# Designing an antibody against a mycothiol-dependent maleylpyruvate isomerase domain protein

A single phenylalanine sits among the alanines, leucines and many charged residues of a largely helical site on our target, a mycothiol-dependent maleylpyruvate isomerase metal-binding domain-containing protein. The binder is an antibody Fv. All structures and outcomes here are computed by a model that scores the interface, and none is measured.

Target sequence: MFRQLRVGVRVGSYTPDMNEVDLLEGVLSKTADVIGGVAADQLNLPTPCDEYDVGTLIRHIGGWILVFEAGSHGRTYEGDAANHRCGADPAAEFRQAAAGVVSGWKKYGFDREVPVTGREMPAGQVFNMTLMEYLTHGWDLAVATGQPVPYTEEEATAGLARAQATLPPQFRGEGMAFGEIVPVAEDASAMDRFVAFLGRDPVPPTAR

Starting antibody: VH: QVQLQESGPGLVKPSETLSLTCTVSGFEIRVAYLHWVRQAPGKGLEWLGVILPYGLTLYNTPFTSRLTISVDTSKNQFSLKLSSVTAADTAVYYCARMPPWVIEHWGQGTLVTVSS VL: EIVLTQSPDFQSVTPKEKVTITCRASQSVFNSLHWYQQKPDQSPKLLIKHASKLHSGIPSRFSGSGSGTDFTLTINSLEAEDAATYYCQQTLLYPLTFGQGTKLEIK

The two are predicted to dock like this:
């Protein structure tokens, strides 16, 4: 899904200030809050992502955070992320793994390659994948469960900029991770622009 | 009011490092999109790179081994360093700010000549 | 990389006439295409944003049209002060790219 993210630009190394890690920490914390706000009777609701209902989406994002946690520490995740099973408290499990992601980036930085799905990838690319993944699916969950979308304008703007740098058209369309770009008004929020850039309708048809 | 101003040496010797600073005001630098663009004499505009909100940088592919863009939020400055310069790097260098989705604010530009 | 190709490279024009400059993108940029004016020894100046939106303070004789891959900048009644070089730019994908420029001269 994220195998060929770079075309035409290089993602720069990050210095010890670690402001980018603070950005990701905010996104992951808000994603955990959205997971925690899902009621047990909502697990079979559809999401804006046609492949997933709410329950399957929670398992998907819970499995992938473990891959990104391991990668941030320079390790390969040895479990089966594709068939991940959450325990009794998926939000708590996500918070624990997210704390691991943050600690890995703080400890080892970005001037390296890290393993993801058996491939070594530039650390900055893996960071961008993580940021985009949880902005996207946090939005999917919030919309599907009637929760407010919690991300700040700055977080969403940073996500969109990274998507613009890394998501070439061949990853779009039927059977791909992303749909075709949805046009937006010039005054749309950064979050609406981000999800539209990824092929989501920022005004989902909740009452068709 | 948004202001950007480039500063730095106008002459750089071949093989040395070109170093420029952009001093900014009228917006919060930490969450801004800040670009460097250059223009060789008589030629078109060439995008070099951007510093994104919270300091992550993107560099155009031809410059990936030579270009560094950084920010000093305490001084309201962001800077460009281009190593191993040649005569082909002679250009007017612009810093620029992109409020959402279009570059609206440009510095005045500073000519840098690469010559022995 | 998204290549933007402008046409023409150069045009000598008479005041009061209508001028049309085109920009073609190598792939769709939707409405993420913008137009700049640059006079000698000056910074670029934003004219049109998002294909068709006139930037604040720009005279109404300037207009933009198009979407996707084919875009047009129009100057409906050229004035002497419009002698400049014009660039299109896309902001859909990094790297950001500019057209090669169109130089307008008054004659």
């Amino acid at each position: 899904m994220f195998r060929q993210l770079r075309v035409g630009v290089r993602v720069g190394s990050y210095t010890p200030d670690m402001n980018e890690v603070d950005l990701l920490e905010g996104v992951l914390s808000k994603t955990a809050d959205v997971i925690g706000g899902v009621a047990a009777d909502q697990l079979n609701l559809p999401t804006p992502c046609d492949e997933y209902d709410v329950g399957t989406l929670i398992r998907h994002i819970g499995g992938w955070i473990l891959v990104f946690e391991a990668g941030s520490h320079g390790r390969t995740y040895e479990g089966d992320a594709a068939n991940h099973r959450c325990g009794a408290d998926p939000a708590a499990e996500f918070r624990q793994a997210a704390a691991g992601v943050v600690s890995g980036w703080k400890k080892y930085g970005f001037d390296r390659e890290v393993p993801v799905t058996g491939r070594e990838m530039p650390a900055g690319q893996v960071f961008n994948m993580t940021l985009m993944e949880y902005l996207t699916h946090g939005w999917d969950l919030a919309v599907a469960t009637g929760q407010p979308v919690p991300y700040t304008e700055e977080e969403a703007t940073a996500g969109l900029a990274r998507a613009q740098a890394t998501l070439p058209p061949q990853f779009r369309g039927e059977g791909m991770a992303f749909g075709e770009i949805v046009p937006v008004a010039e005054d749309a929020s950064a979050m609406d622009r981000f999800v539209a850039f990824l092929g989501r309708d920022p005004v989902p048809p909740t009452a068709r | 009011q948004v202001q950007l101003q480039e500063s730095g040496p106008g002459l750089v010797k071949p093989s040395e490092t070109l170093s420029l600073t952009c001093t900014v005001s009228g917006f919060e630098i930490r969450v801004a999109y800040l670009h460097w663009v250059r223009q060789a004499p008589g030629k078109g505009l060439e995008w070099l790179g951007v510093i994104l909100p919270y300091g992550l940088t993107l560099y155009n592919t031809p410059f990936t081994s030579r270009l560094t863009i950084s920010v000093d939020t305490s001084k309201n400055q962001f800077s460009l360093k281009l190593s191993s310069v040649t005569a082909a790097d002679t250009a007017v260098y612009y810093c620029a700010r992109m409020p959402p989705w279009v570059i609206e604010h440009w510095g005045q530009g500073t000519l840098v000549t690469v010559s022995s | 990389e998204i290549v933007l190709t402008q046409s023409p490279d150069f045009q000598s024009v008479t005041p009061k006439e209508k001028v049309t400059i085109t920009c073609r993108a190598s792939q769709s940029v939707f409405n993420s295409l913008h137009w700049y004016q640059q006079k000698p020894d000056q910074s670029p100046k934003l004219l049109i944003k998002h294909a068709s939106k006139l930037h604040s303070g720009i005279p109404s004789r300037f207009s933009g049209s198009g979407s996707g891959t084919d875009f047009t900048l129009t100057i409906n009644s050229l004035e002497a002060e419009d002698a400049a070089t014009y660039y299109c730019q896309q902001t859909l994908l990094y790297p950001l790219t500019f057209g090669q420029g169109t130089k307008l001269e008054i004659k």

Antibody residues are marked heavy or light, and all others belong to the target. Numbering runs sequentially along each chain. Each mutant is compared with the parent sequence, the best design so far.

1. What does glutamine in place of heavy Tyr54, in CDR-H2, do? The modelled interface deteriorates sharply. The tyrosine rests against Glu20 and Leu23, whereas the mutant cannot be placed with confidence. Glutamine can still form hydrogen bonds, so the missing ingredient may be the broad ring.

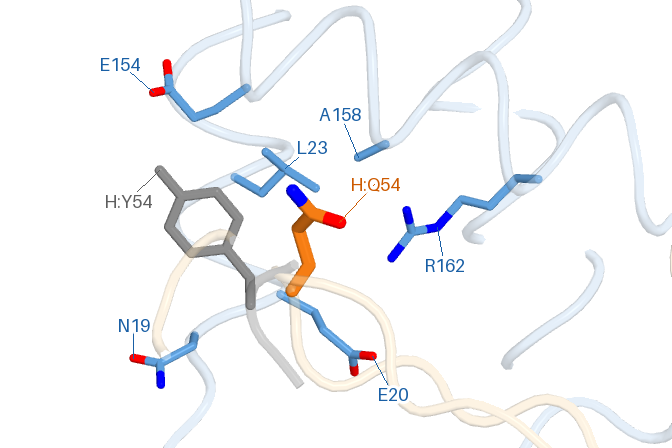
Glutamine (orange) in place of heavy Tyr54 (gray), laid onto the parent's pose, with target residues including Glu20 and Leu23 in blue. Each close-up shows one of several predicted models, with close polar atoms joined by dashes; only those that persist from model to model count as bonds in the text.

2. How does alanine in place of heavy Tyr54 fare? It comes out far behind in the prediction, with no reliable pose. A methyl group probably cannot cover Glu20 and Leu23 as the ring does, which again points to the value of a large, flat side chain.

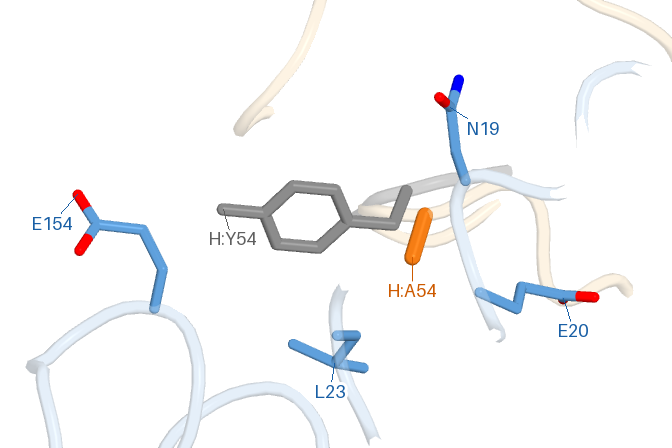
Alanine in place of heavy Tyr54, laid onto the parent's pose near Glu20 and Leu23.

3. What about leucine in place of heavy Tyr59, further along CDR-H2? This is expected to hurt. The tyrosine lies against Arg10 and Gly12, and its backbone hydrogen-bonds to that of Arg10. Leucine could make the same bond, suggesting that the ring matters, though the mutant's placement is uncertain.

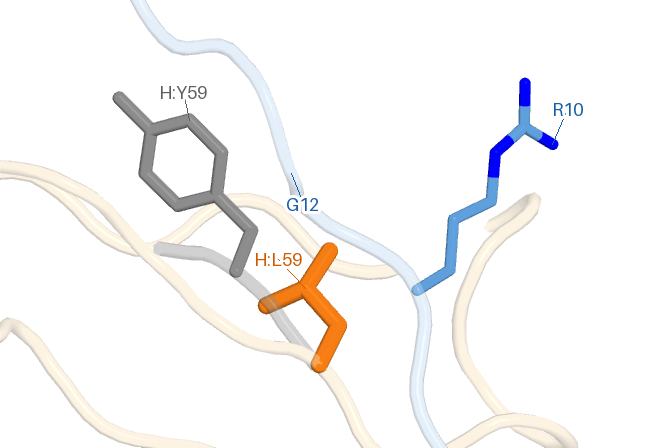
Leucine in place of heavy Tyr59, beside Arg10 and Gly12.

4. Does methionine in place of heavy Leu58, in the same loop, make a difference? It brings a large predicted loss. Leucine nestles against Val11 and Ala165, and the mutant finds no dependable pose. Both side chains are hydrophobic, so leucine's compact, branched shape may be what counts.

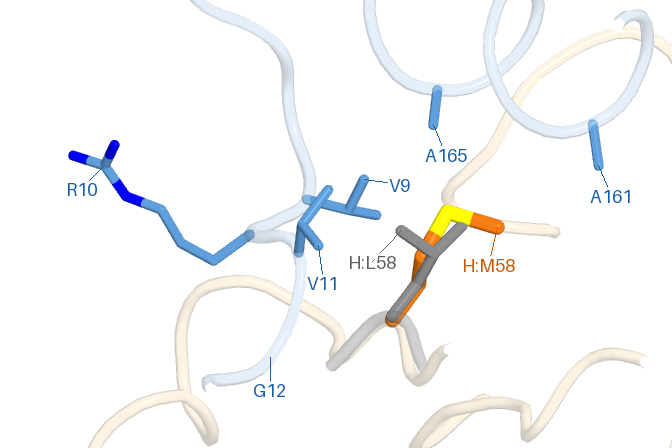
Methionine in place of heavy Leu58, near Val11, Ala161 and Ala165.

5. What follows from asparagine in place of heavy Pro100, in CDR-H3? The mutant is far inferior by the score. Contacts do not explain this, since the proline has no steady partner on the target and the mutant's pose is unresolved. Proline restricts the backbone and may hold the loop in shape.

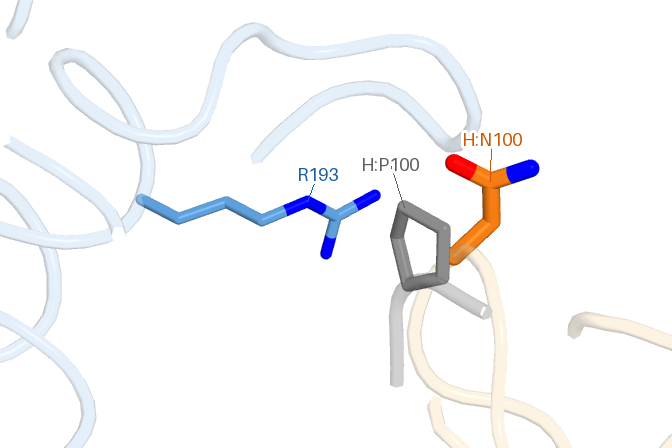
Asparagine in place of heavy Pro100, with Arg193.

6. What happens with isoleucine in place of heavy Val31, in CDR-H1, and phenylalanine in place of heavy Trp101, in CDR-H3? The prediction is essentially unchanged, and the parent sequence stays. Isoleucine gives up valine's contact with Glu154, while phenylalanine meets Leu160 and Arg193 as tryptophan does. A smaller ring may suffice, although the two mutations could offset each other.

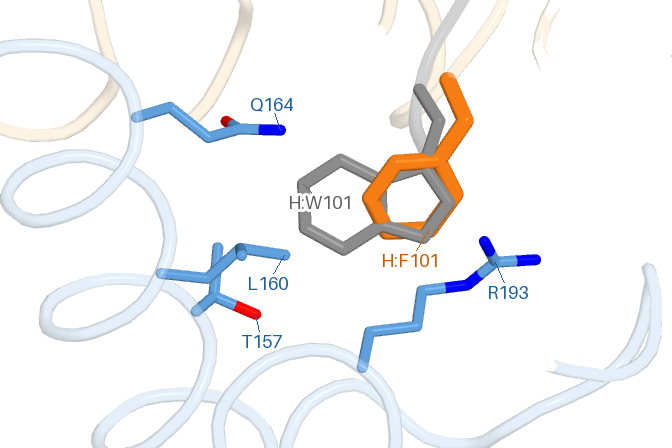
Phenylalanine in place of heavy Trp101, beside Leu160 and Arg193.

7. How does the design respond to tyrosine in place of heavy Thr57, in CDR-H2, with histidine in place of light Leu93, in CDR-L3? The pair is expected to hurt badly. The threonine bonds to Gly12 backbone to backbone, and the leucine leans on Phe197. With two mutations and no trustworthy pose, neither can be singled out.

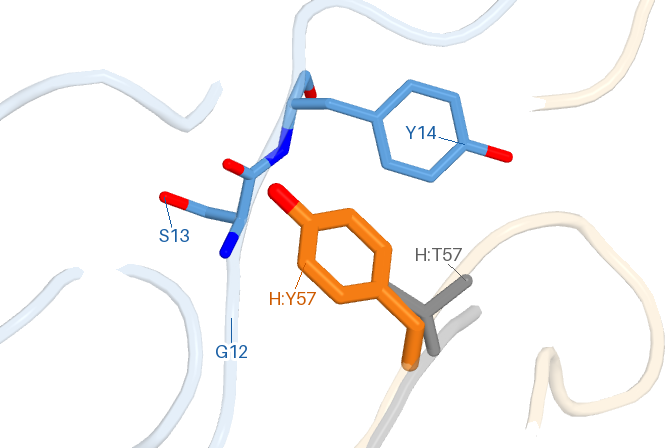
Tyrosine in place of heavy Thr57, near Gly12, Ser13 and Tyr14.

8. What of leucine in place of light Tyr94 together with serine in place of light Pro95? This CDR-L3 mutant comes out behind in the prediction. The tyrosine contacts Gln164 and the proline contacts Gly8 and Val9, but their replacements cannot be located reliably. Lost ring surface or a looser loop could be responsible.

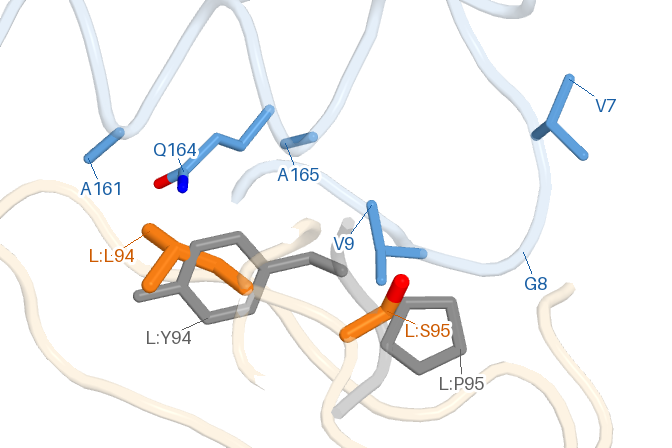
Leucine and serine in place of light Tyr94 and Pro95, laid onto the parent's pose near Gly8, Val9 and Gln164.

9. Where does glutamate in place of light Leu93 lead? The modelled interface deteriorates greatly, leaving no clear pose. Leucine offers Phe197 a nonpolar partner, whereas a carboxylate there would probably shed water with little compensation.

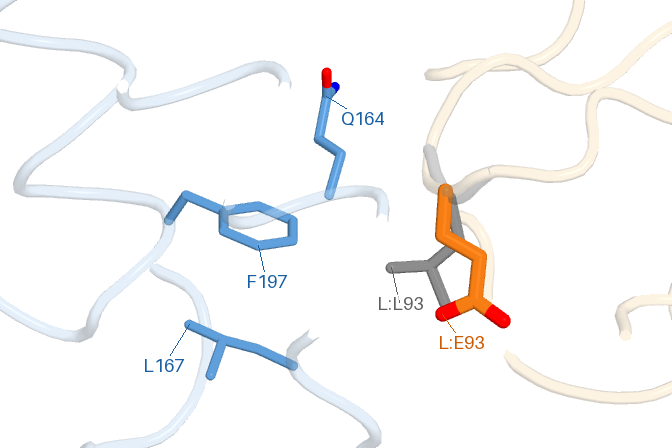
Glutamate in place of light Leu93, laid onto the parent's pose near Gln164, Leu167 and Phe197.

10. And glutamate in place of heavy Leu56, in CDR-H2? The predicted loss is large. Leucine touches Val11, while the mutant's contacts remain uncertain. A negative charge may suit neither that hydrophobic neighbour nor the nearby Glu20.

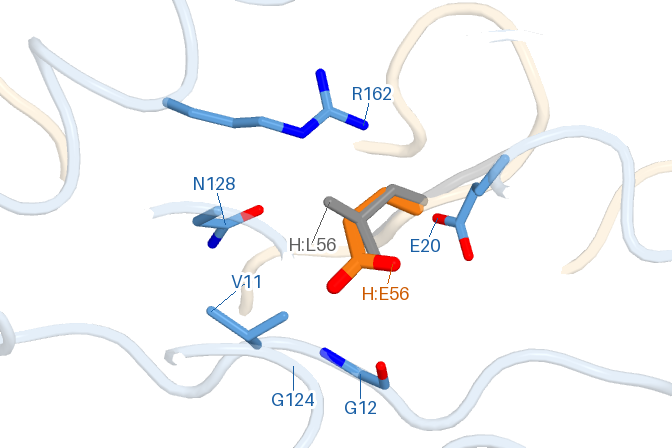
Glutamate in place of heavy Leu56, laid onto the parent's pose near Val11, Glu20 and Arg162.

11. How does glutamine in place of heavy Pro100 compare? It falls far behind in the prediction and has no settled pose. As with asparagine, there is no steady proline contact to lose, which supports the inference that this residue shapes CDR-H3.

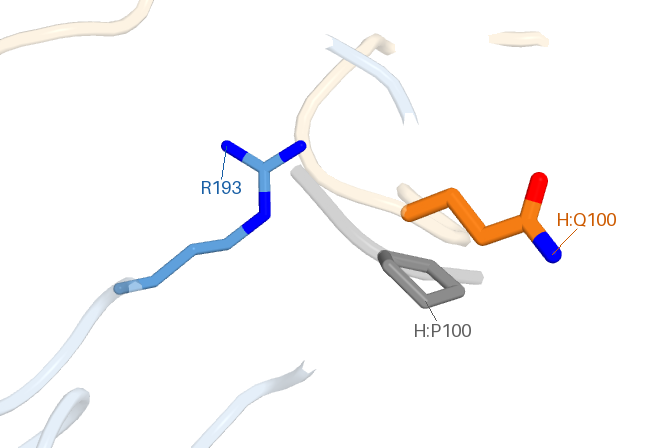
Glutamine in place of heavy Pro100, with Arg193.

12. What does threonine in place of heavy Val31 do? The modelled interface improves, and this mutant becomes the parent sequence. Valine presses against Glu154, whereas threonine only grazes Glu154 and Thr157. Swapping a methyl for a hydroxyl may suit these polar neighbours. Elsewhere, light Leu93 gains contact with Ile181, heavy Tyr33 loses Ala161 and heavy Leu56 loses Val11.

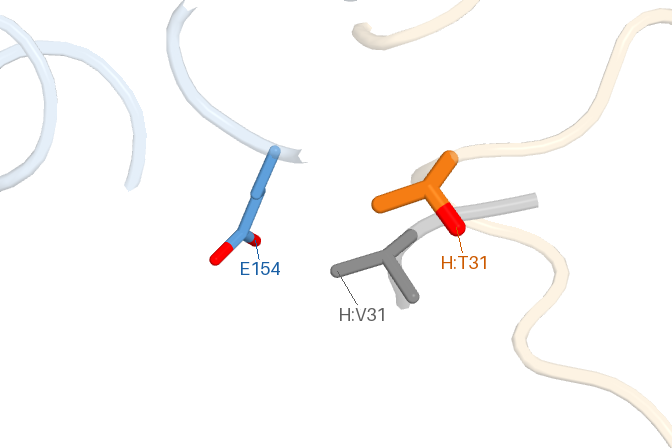
Threonine in place of heavy Val31, beside Glu154.

13. What is the effect of tyrosine in place of light Leu93? By the score, it is much inferior. Leucine now touches both Ile181 and Phe197, and the mutant yields no convincing pose. Since glutamate also fares poorly, both modest size and nonpolar character may matter here.

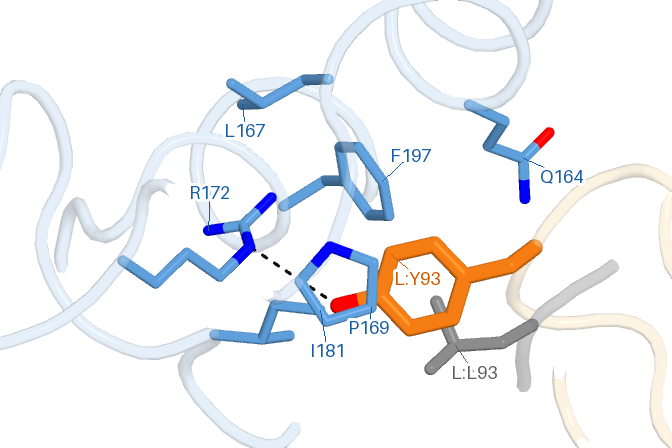
Tyrosine in place of light Leu93, near Pro169, Ile181 and Phe197.

14. How does valine in place of heavy Tyr33, in CDR-H1, fare? It gives a predicted gain and is carried forward. In the parent sequence the tyrosine hydrogen-bonds to Gln164, while valine merely brushes Thr157. The pose shifts: heavy Pro53 meets Glu154, and heavy Tyr54 gains Asn19 and Asp22 while giving up Glu20 and a hydrogen bond to Glu154. Heavy Trp47 leaves Val9. Removing bulk may let the antibody settle more favorably.

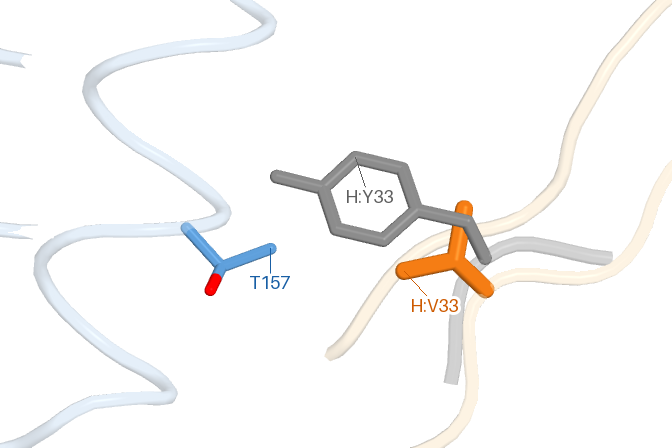
Valine in place of heavy Tyr33 near Thr157, with the old binder laid onto the new pose.

15. What comes of glycine in place of heavy Tyr54 plus tyrosine in place of light Leu93? Together they are expected to hurt severely. Heavy Tyr54 spans Asn19, Asp22, Leu23, Glu154 and Glu155, whereas glycine makes only a backbone hydrogen bond with Glu20. Light Tyr93 keeps leucine's contacts with Gln164 and Phe197, adds Pro168 and Pro169, and hydrogen-bonds to Arg172. Contacts also form elsewhere with Val9, Arg10 and Gly12. These additions evidently do not compensate, and earlier mutants make both mutations suspect.

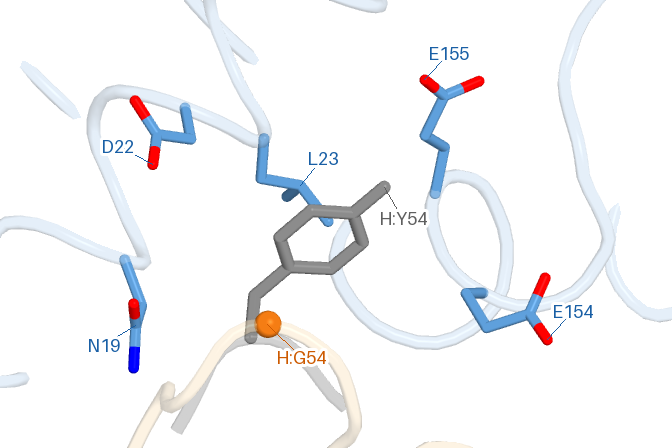
Glycine in place of heavy Tyr54, near Asn19, Asp22, Leu23, Glu154 and Glu155.

16. What about tyrosine in place of light Gln27 and leucine in place of light Phe30, both in CDR-L1? The mutant comes out ahead in the prediction, and both mutations are kept. Glutamine has no lasting target contact, but tyrosine lies on Pro169 and hydrogen-bonds to its backbone. Leucine preserves phenylalanine's contact with Ile181. Aromatic rings pair well with proline, a plausible explanation, although neither mutation is tested alone.

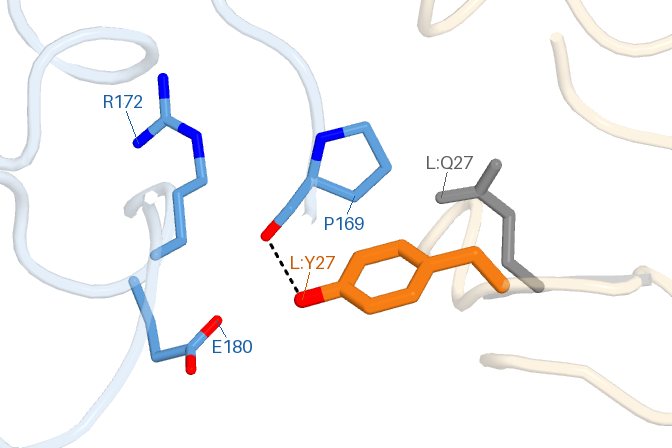
Tyrosine in place of light Gln27, near Pro169, Arg172 and Glu180.

17. Does tyrosine in place of heavy Leu56 make a difference? The two are about level by the score, so the parent sequence is retained. Leucine by now contacts Tyr14, Glu20, Ala158 and Arg162. Tyrosine meets Ala161 and Arg162 in a shifted pose, and heavy Leu58 loses Ala161. The position seems to tolerate an uncharged ring better than glutamate, though the two are tried in different parent sequences.

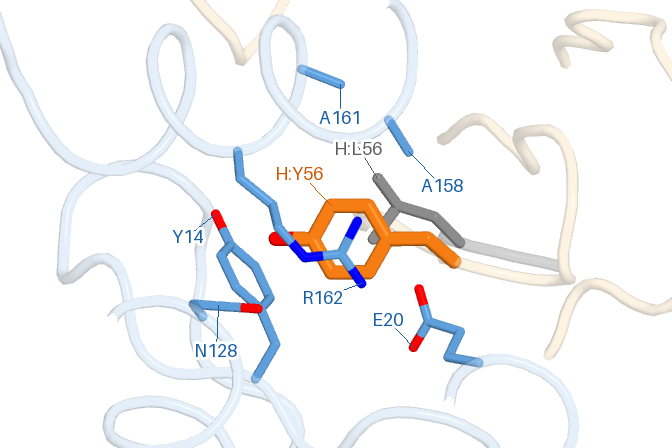
Tyrosine in place of heavy Leu56, near Tyr14, Glu20, Ala161 and Arg162.

The best design is mutant 16, carrying heavy Thr31 and Val33 with light Tyr27 and Leu30. It is far superior to the start by the score, and its interface is predicted with moderate confidence.

Final antibody: VH: QVQLQESGPGLVKPSETLSLTCTVSGFEIRTAVLHWVRQAPGKGLEWLGVILPYGLTLYNTPFTSRLTISVDTSKNQFSLKLSSVTAADTAVYYCARMPPWVIEHWGQGTLVTVSS VL: EIVLTQSPDFQSVTPKEKVTITCRASYSVLNSLHWYQQKPDQSPKLLIKHASKLHSGIPSRFSGSGSGTDFTLTINSLEAEDAATYYCQQTLLYPLTFGQGTKLEIK

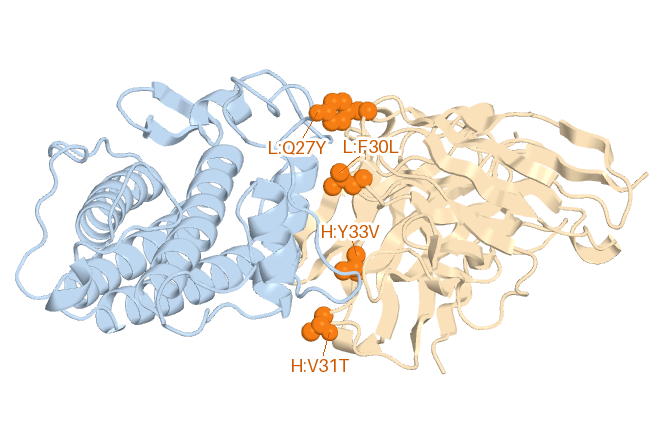
The final complex, with the target pale blue, the binder pale orange and the side chains that differ from the start as orange spheres.

What does this target want from a binder? On the heavy chain, the predictions favor a broad ring at heavy 54, over Asp22, Leu23, Glu154 and Glu155, and branched leucine at heavy 58, on Ala161 and Ala165. Heavy 56 takes leucine or tyrosine beside Arg162, and heavy 101 presents an aromatic ring to Leu160 and Arg193. Small polar threonine is preferred at heavy 31, compact valine at heavy 33 and proline at heavy 100.

On the light chain, they favor leucine at light 93, against Pro169 and Phe197, and two pairs tested only together: light Tyr94 with Pro95, the tyrosine lying along Gln164, and light Tyr27 with Leu30, on Pro169 and Ile181. The predictions argue against shrinking heavy 54, trading heavy Tyr59 for leucine, putting methionine at heavy 58, replacing heavy Pro100, enlarging light 93 to tyrosine, or placing glutamate at heavy 56 or light 93.